Mutational analysis of a minibinder against a consortin N-terminal domain-containing protein

The target is a consortin N-terminal domain-containing protein from Neopterygii.

Target sequence: MLSGGREGLFELGGRLQQQGESQAALHCFLSCLLGLPHVHSFPSLPNCLHQIAELFIEEKNVKALQFIQAEKMFYEVALIELTALQGAAEELSELASQAQDYERLAQLCIMSKPHLALEYSGKATKIRQKAFGNDHPITARSLELLASVYAEIGKTEYSSLGQCVTALSKSMTPTEAFSHASRSTASSHRERRSDVRHHHRKEPHPLPEVPM

Starting binder sequence: MTIEEVIRLREVAKRRGDAEDGKRLLGIFVLLFDPDVEPGSEADRIIREVEEENPDWFEDLRRAARGQ

A model of the two together, with the target as the first chain:
């Protein structure tokens, strides 16, 4: 029998049964089950089991029971699978809600407490990377928010550095002030702060760091 | 594995809500309907492969069935 011919053999069995050739039909249906490598490779399996059971019932043959049990087991397993898929979808929905809450918290505090916003945006990004993957649009939105948080941290540090450079310039030559200011931009450890580049900072991270 | 054992182990897989164990047992169940299942047949070989590749799985299910 050719690969994929099980459905054709099942159809032949059905035609033979319509013609009143019940024993030939039963033989076709039983032959569909021989050496079946995976139950999903035969889409008509539950229907085939049903027809075999009906034919054995007509003969008052107790073998009908095992085919009825197999058909029932097919549908029980299918129900378990559907229930598990629904549970997985519900878990993803909860993770999405948690990440959205962290995103909202980061957006609320990005201007006033940018290091706290870094914590929240990092949590949102981590949840979305784990739940949806790095190439999902929702994960990309988190990475954009995380970049905005790093940019705000960098603006704050740049402004502070600029004030130091201005103060040093009033007491030093411009060249000396520039050299000192360059060395004091750190980060990352504080990462810390996150932006791995640091300056971006902190990053190093990097990483996205924190990076995965 | 016998039909009686498949039916017994099916109840454990159903209680656990384990669809993969359920599918594996259903595949063995259907293979056992072959009246020519003998040592060396294709059906026997497939059943043996499942048993040998998953010995801890079989033993776990059997233990659960006895403890119930």
């Amino acid at each position: 029998m050719l690969s994929g011919g099980r459905e054709g053999l099942f159809e032949l069995g059905g035609r033979l049964q319509q013609q009143g050739e019940s024993q030939a039909a039963l033989h076709c249906f039983l032959s569909c089950l021989l050496g079946l490598p995976h139950v999903h490779s035969f889409p008509s399996l539950p229907n085939c089991l049903h027809q075999i059971a009906e034919l054995f019932i007509e003969e008052k043959n107790v073998k009908a029971l095992q085919f009825i049990q197999a058909e029932k087991m097919f549908y029980e397993v299918a129900l378990i699978e559907l229930t598990a898929l629904q549970g997985a979808a519900e878990e993803l929905s909860e993770l999405a809600s948690q990440a959205q809450d962290y995103e909202r918290l980061a957006q609320l505090c990005i201007m006033s407490k940018p290091h706290l916003a870094l914590e929240y945006s990092g949590k949102a990004t981590k949840i979305r990377q784990k739940a949806f993957g790095n190439d999902h649009p929702i994960t990309a939105r988190s990475l954009e928010l995380l970049a905005s948080v790093y940019a705000e941290i960098g603006k704050t540090e740049y402004s502070s550095l600029g004030q130091c450079v201005t103060a040093l310039s009033k007491s030093m030559t411009p060249t000396e002030a520039f050299s000192h200011a360059s060395r004091s931009t750190a980060s990352s450890h504080r990462e810390r702060r996150s932006d791995v580049r640091h300056h971006h900072r902190k990053e190093p991270h990097p990483l996205p760091e924190v990076p995965m | 594995m016998t039909i009686e054992e498949v039916i017994r182990l099916r109840e454990v897989a159903k209680r656990r809500g384990d669809a993969e164990d359920g599918k594996r047992l259903l595949g063995i169940f259907v293979l056992l309907f072959d009246p020519d299942v003998e040592p060396g047949s294709e059906a026997d070989r497939i059943i043996r492969e499942v048993e040998e590749e998953n010995p801890d799985w079989f033993e776990d299910l059997r233990r659960a069935a006895r403890g119930q």

Every structure and every effect on binding described here is a computer prediction, not a measurement.

1. The D18T variant underperforms the starting design in silico by a wide margin. Binder Asp18 lies in the loop before the second helix and only grazes target Ile80, yet with threonine in its place the complex can no longer be modelled with confidence. So faint a contact does not explain the loss. Aspartate often stabilizes turns and the first residues of a helix, so its role may lie within the binder itself. The starting design remains the parent sequence.

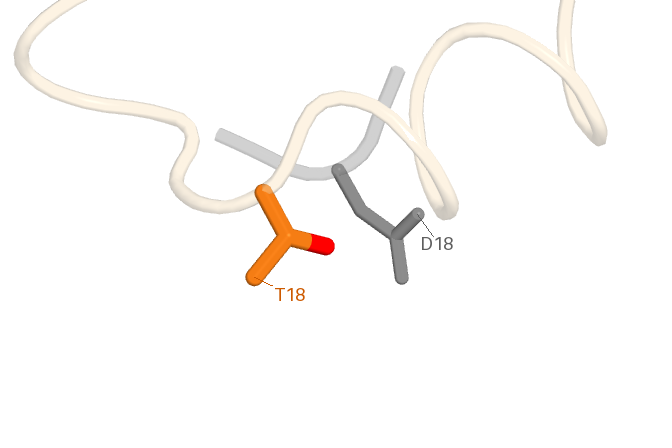
The D18T site, with no target residue near enough to be drawn; close-ups show the old side chain in gray, the new one in orange and any target residues in blue. Each close-up shows one of several predicted models, with close polar atoms joined by dashes; a bond that most other predictions lack is treated as absent in the text.

2. With L25F, the binder falls far below the parent sequence in silico. Leu25, in the binder's second helix, makes only marginal contact with target Met73, and the phenylalanine variant yields no reliable bound arrangement. Both side chains are hydrophobic, but a rigid ring needs a differently shaped space. Leucine may fit its surroundings in a way that phenylalanine cannot, and it is retained.

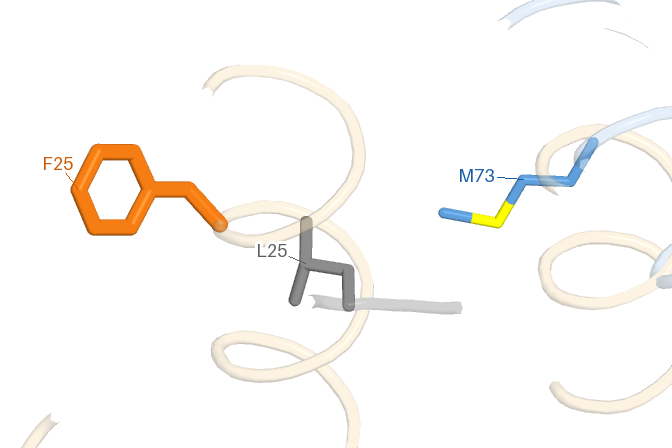
L25F superimposed on the pose of the parent sequence, with target Met73.

3. F33I outperforms the parent sequence in silico. Near the end of the binder's second helix, Phe33 rests against target Gln66, Phe67 and Ala70, whereas isoleucine keeps only the first two. Contacts also shift elsewhere: binder Arg10 gains a salt bridge to target Glu76, binder Phe29 reaches target Met73, and binder Pro35 meets target Leu30, while binder Asp34 loosens its contact with target Leu34. The smaller side chain may let the whole binder settle more favorably, outweighing the local loss. This variant becomes the parent sequence.

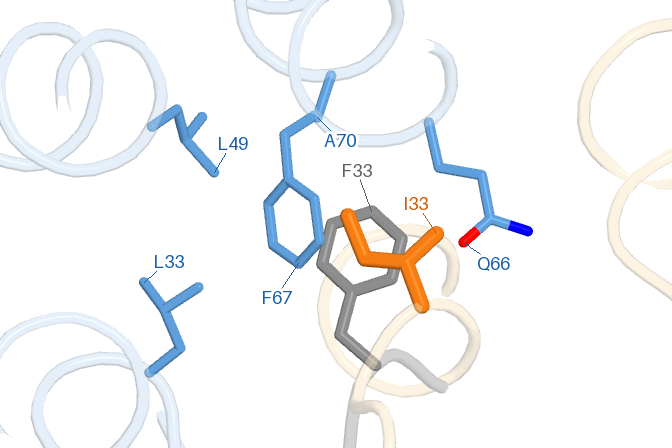
F33I among target Leu33, Leu49, Gln66, Phe67 and Ala70.

4. The F29G mutation leaves a variant that underperforms severely in silico. Binder Phe29 extends from the second helix over target Gln69, Ala70 and Met73, and without it no credible placement of the binder is found. Glycine removes a broad nonpolar surface and also tends to destabilize helices. Either effect could account for the result, and this variant cannot separate them. Phe29 stays.

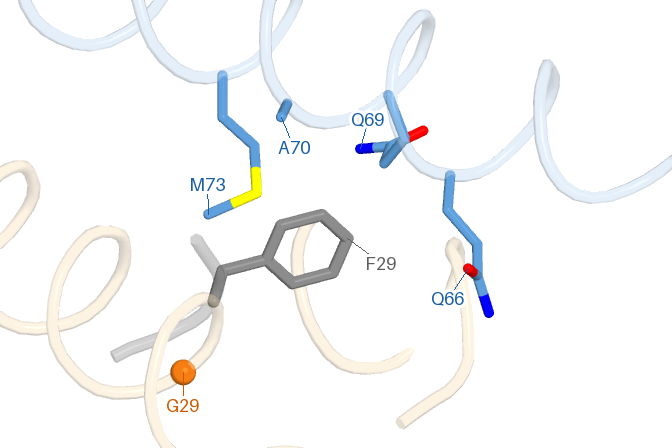
F29G overlaid on the pose of the parent sequence, with target Gln66, Gln69, Ala70 and Met73.

5. Next comes V30I, which outperforms the parent sequence in silico. Val30, in the binder's second helix, lies against target Leu33; isoleucine preserves that contact and adds target Leu45. The mutation keeps the branched, nonpolar character of valine while lengthening it by one carbon, which appears to fill the space between the two target leucines more completely. The parent sequence now carries F33I and V30I.

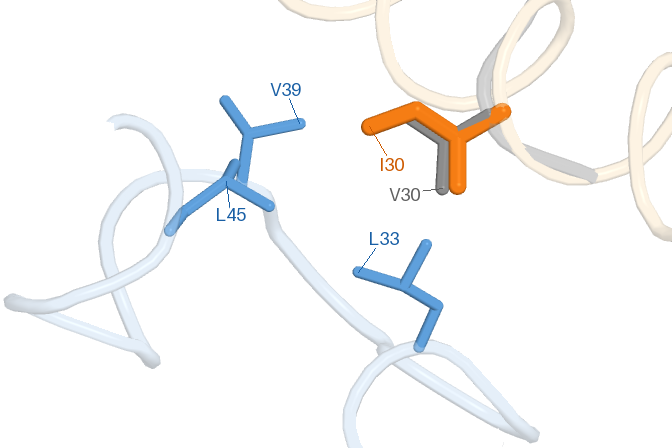
V30I beside target Leu33, Val39 and Leu45.

6. The I3F variant underperforms in silico. Ile3, near the start of the binder's first helix, just brushes target Gln66. Phenylalanine presses more fully against that residue, but the contact between binder Pro35 and target Leu30 disappears. One reading is that the ring gains little from a polar partner and nudges the binder away from better packing elsewhere. The mutation is not carried forward.

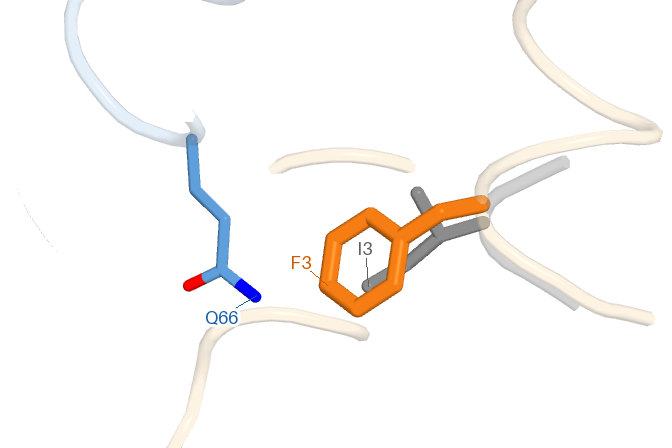
I3F next to target Gln66.

7. L25D performs far worse than the parent sequence in silico. The light contact of binder Leu25 with target Met73 gives way to a complex too uncertain to interpret. Aspartate shortens the side chain, introduces a charge and is less suited to the middle of a helix. Since an aromatic residue also fares badly here, hydrophobicity alone is evidently insufficient. The position probably needs the size and shape of leucine, perhaps for the binder's own packing, and it is left unchanged.

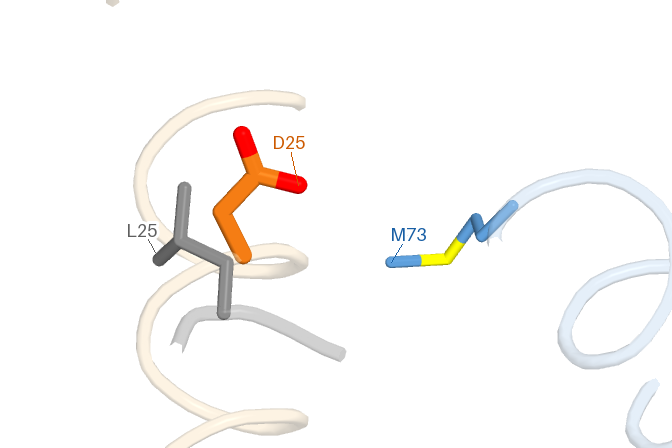
L25D placed on the pose of the parent sequence, with target Met73.

8. I3V matches the parent sequence in silico, with no clear change either way. Like isoleucine, valine at binder position 3 only skims target Gln66. The salt bridge between binder Lys14 and target Glu76 is absent from this model, at no evident cost. Taken with I3F, the result suggests a peripheral position that tolerates slight trimming better than added bulk. Ile3 is kept.

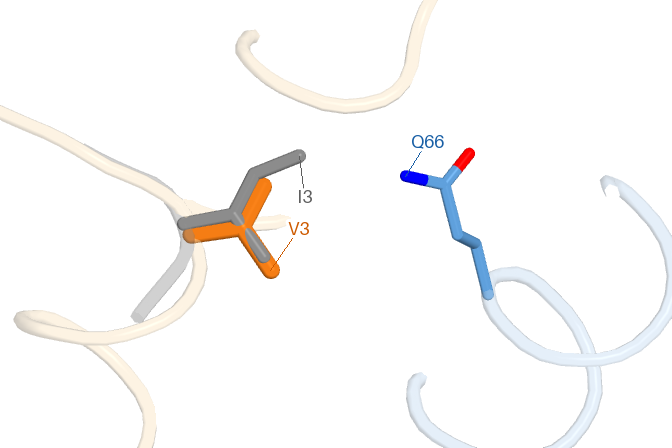
I3V next to target Gln66.

9. For D34T, the result is a variant that underperforms in silico. Asp34, in the loop after the binder's second helix, is in slight contact with target Leu34. Threonine comes near target Leu30, Leu33 and Leu34 but packs firmly against none of them. Removing a charge beside three leucines might seem helpful, so these contacts do not explain the decline. Aspartate just before a proline often helps to shape a turn, which may be its function here, and it remains in place.

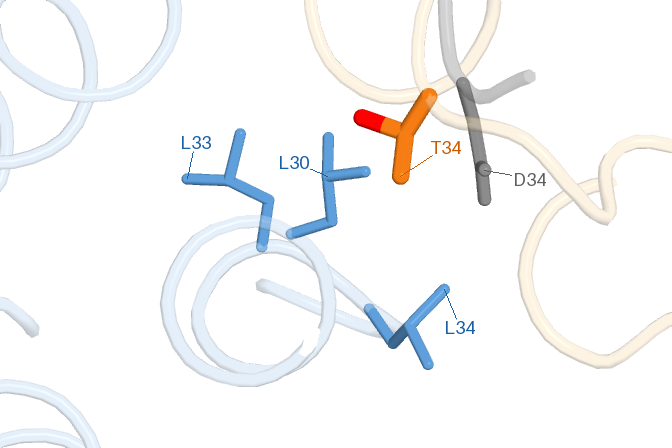
D34T near target Leu30, Leu33 and Leu34.

10. The G22V variant greatly underperforms the parent sequence in silico. Gly22, in the binder's second helix, is barely in contact with target Val77, and valine packs directly against it. Although such a hydrophobic pairing looks attractive, glycine may be what allows the helix to lie close to the target. A branched side chain could act as a wedge or crowd the binder's own core. The mutation is discarded.

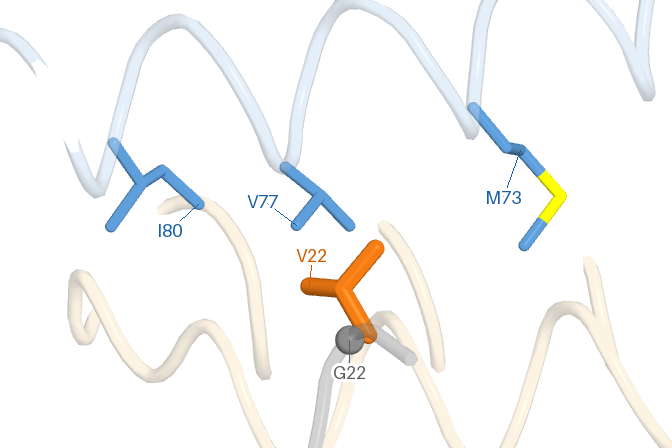
G22V facing target Met73, Val77 and Ile80.

11. K14H performs on a par with the parent sequence in silico. Lys14, in the binder's first helix, lies along target Glu76 and forms a salt bridge with it. Histidine, shorter and mostly uncharged, gives up both interactions and rests on target Ile80 instead. Either the new packing compensates or the salt bridge contributes little, as is common for ion pairs exposed to water. The parent sequence is unchanged.

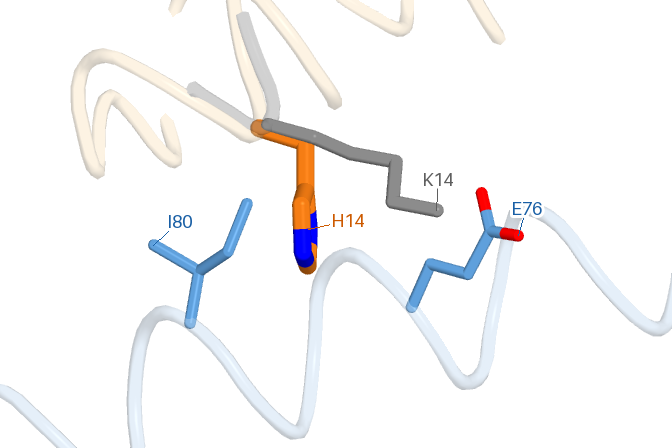
K14H with target Glu76 and Ile80.

12. K14R neither outperforms nor underperforms appreciably in silico. Arginine preserves the positive charge of binder Lys14, yet it too exchanges the salt bridge and packing with target Glu76 for contact with target Ile80. Three different side chains thus give similar results, which suggests that this position is permissive and that its pairing with target Glu76 is dispensable. Lysine is retained.

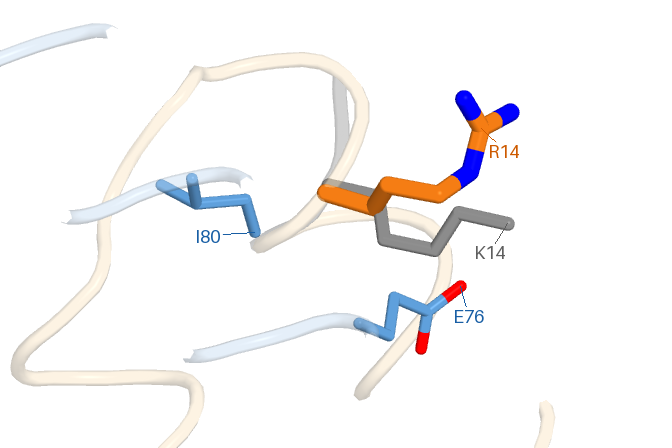
K14R with target Glu76 and Ile80.

13. With A13M, the binder underperforms the parent sequence in silico. Ala13, in the binder's first helix, grazes target Ile80, whereas methionine packs against both Val77 and Ile80 of the target. Binder Leu25 also gains closer contact with target Met73, but binder Lys23 loses its packing on target Val77 and binder Phe29 loses its hold on target Met73. The longer side chain seems to displace useful contacts as it makes its own. Alanine stays.

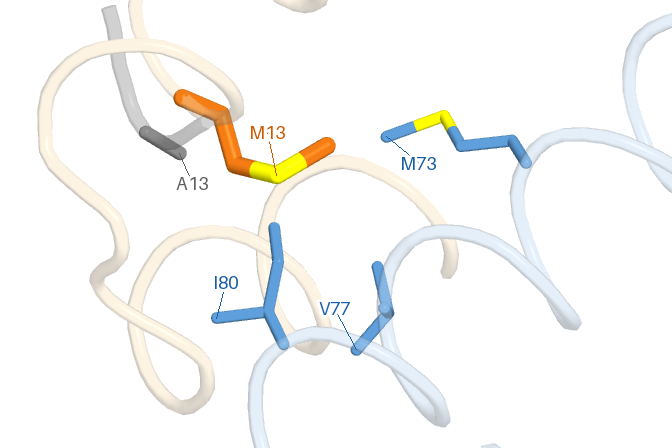
A13M near target Met73, Val77 and Ile80.

14. The R10F variant outperforms the parent sequence in silico. Arg10, in the binder's first helix, packs against target Met73 and forms a salt bridge with target Glu76, but it also sits near the like charge of target Lys72. Phenylalanine gives up the salt bridge and lies across target Met73, Glu76 and Val77. The gain plausibly comes from covering more nonpolar surface, from relieving the repulsion, or from both. R10F joins the parent sequence.

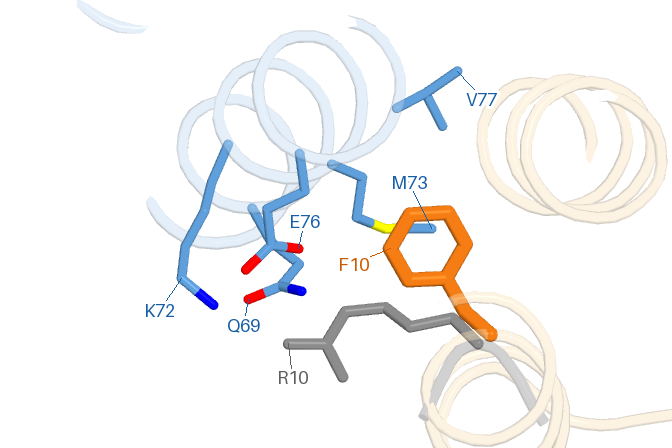
R10F among target Gln69, Lys72, Met73, Glu76 and Val77.

15. G27Q underperforms in silico. Gly27, in the binder's second helix, makes only a glancing contact with target Val39. Glutamine reaches the target's backbone, hydrogen bonding to Leu36 and Pro37 and packing against the latter. These added contacts do not explain the poorer result, though immobilizing a flexible polar side chain and stripping away its water may cost more than the bonds return. Glycine is kept.

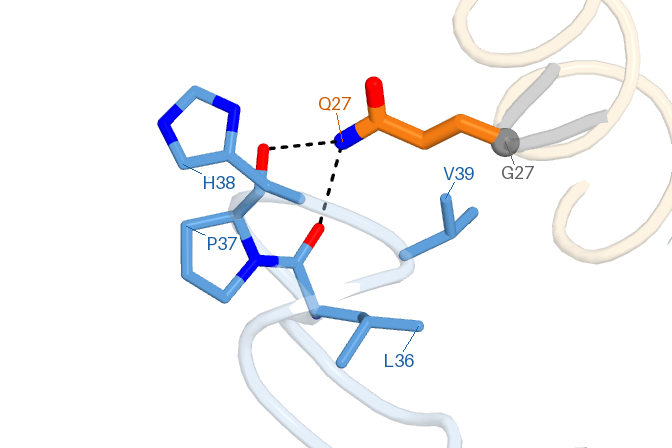
G27Q beside target Leu36, Pro37, His38 and Val39.

The best design overall combines F33I, V30I and R10F. It far outperforms the starting design in silico, and its interface is predicted with confidence.

Final binder sequence: MTIEEVIRLFEVAKRRGDAEDGKRLLGIFILLIDPDVEPGSEADRIIREVEEENPDWFEDLRRAARGQ

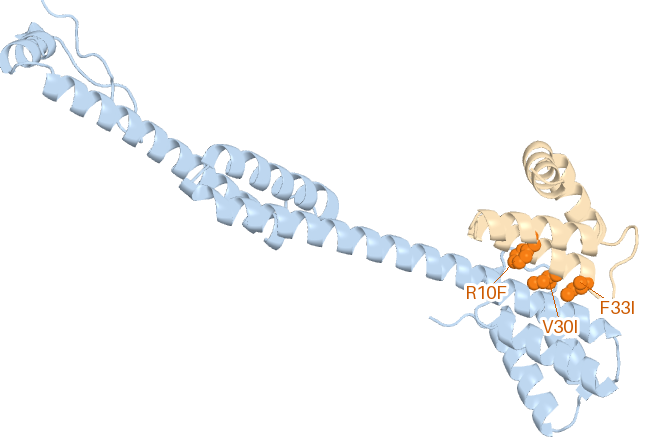
The final complex, with the target in pale blue, the binder in pale orange and the side chains that differ from the starting design as orange spheres.

For this target, the predictions favor a largely hydrophobic interface carried by the binder's second helix. Binder Leu26, which no variant tests, contacts target Val39, Ala70, Met73 and Phe74. Beside it, the models favor keeping the ring of binder Phe29 over target Gln69, Ala70 and Met73. Isoleucine is preferred to valine at binder position 30, against target Leu33 and Leu45, and to phenylalanine at position 33, against target Gln66 and Phe67. From the first helix, an aromatic residue at position 10 suits the patch formed by target Met73, Glu76 and Val77. Binder Ala19 and Lys23, also untested, extend the interface toward target Ile80 and Glu81, the lysine forming a salt bridge with the glutamate. Binder position 14 accepts lysine, arginine or histidine.

The predictions also favor preserving several binder residues that hardly touch the target: Leu25, the loop residues Asp18 and Asp34, and the small residues Ala13, Gly22 and Gly27. They argue against adding bulk at these small positions or at position 3, even where doing so creates new contacts, and against keeping a salt bridge to target Glu76 at the expense of well-fitted hydrophobic packing.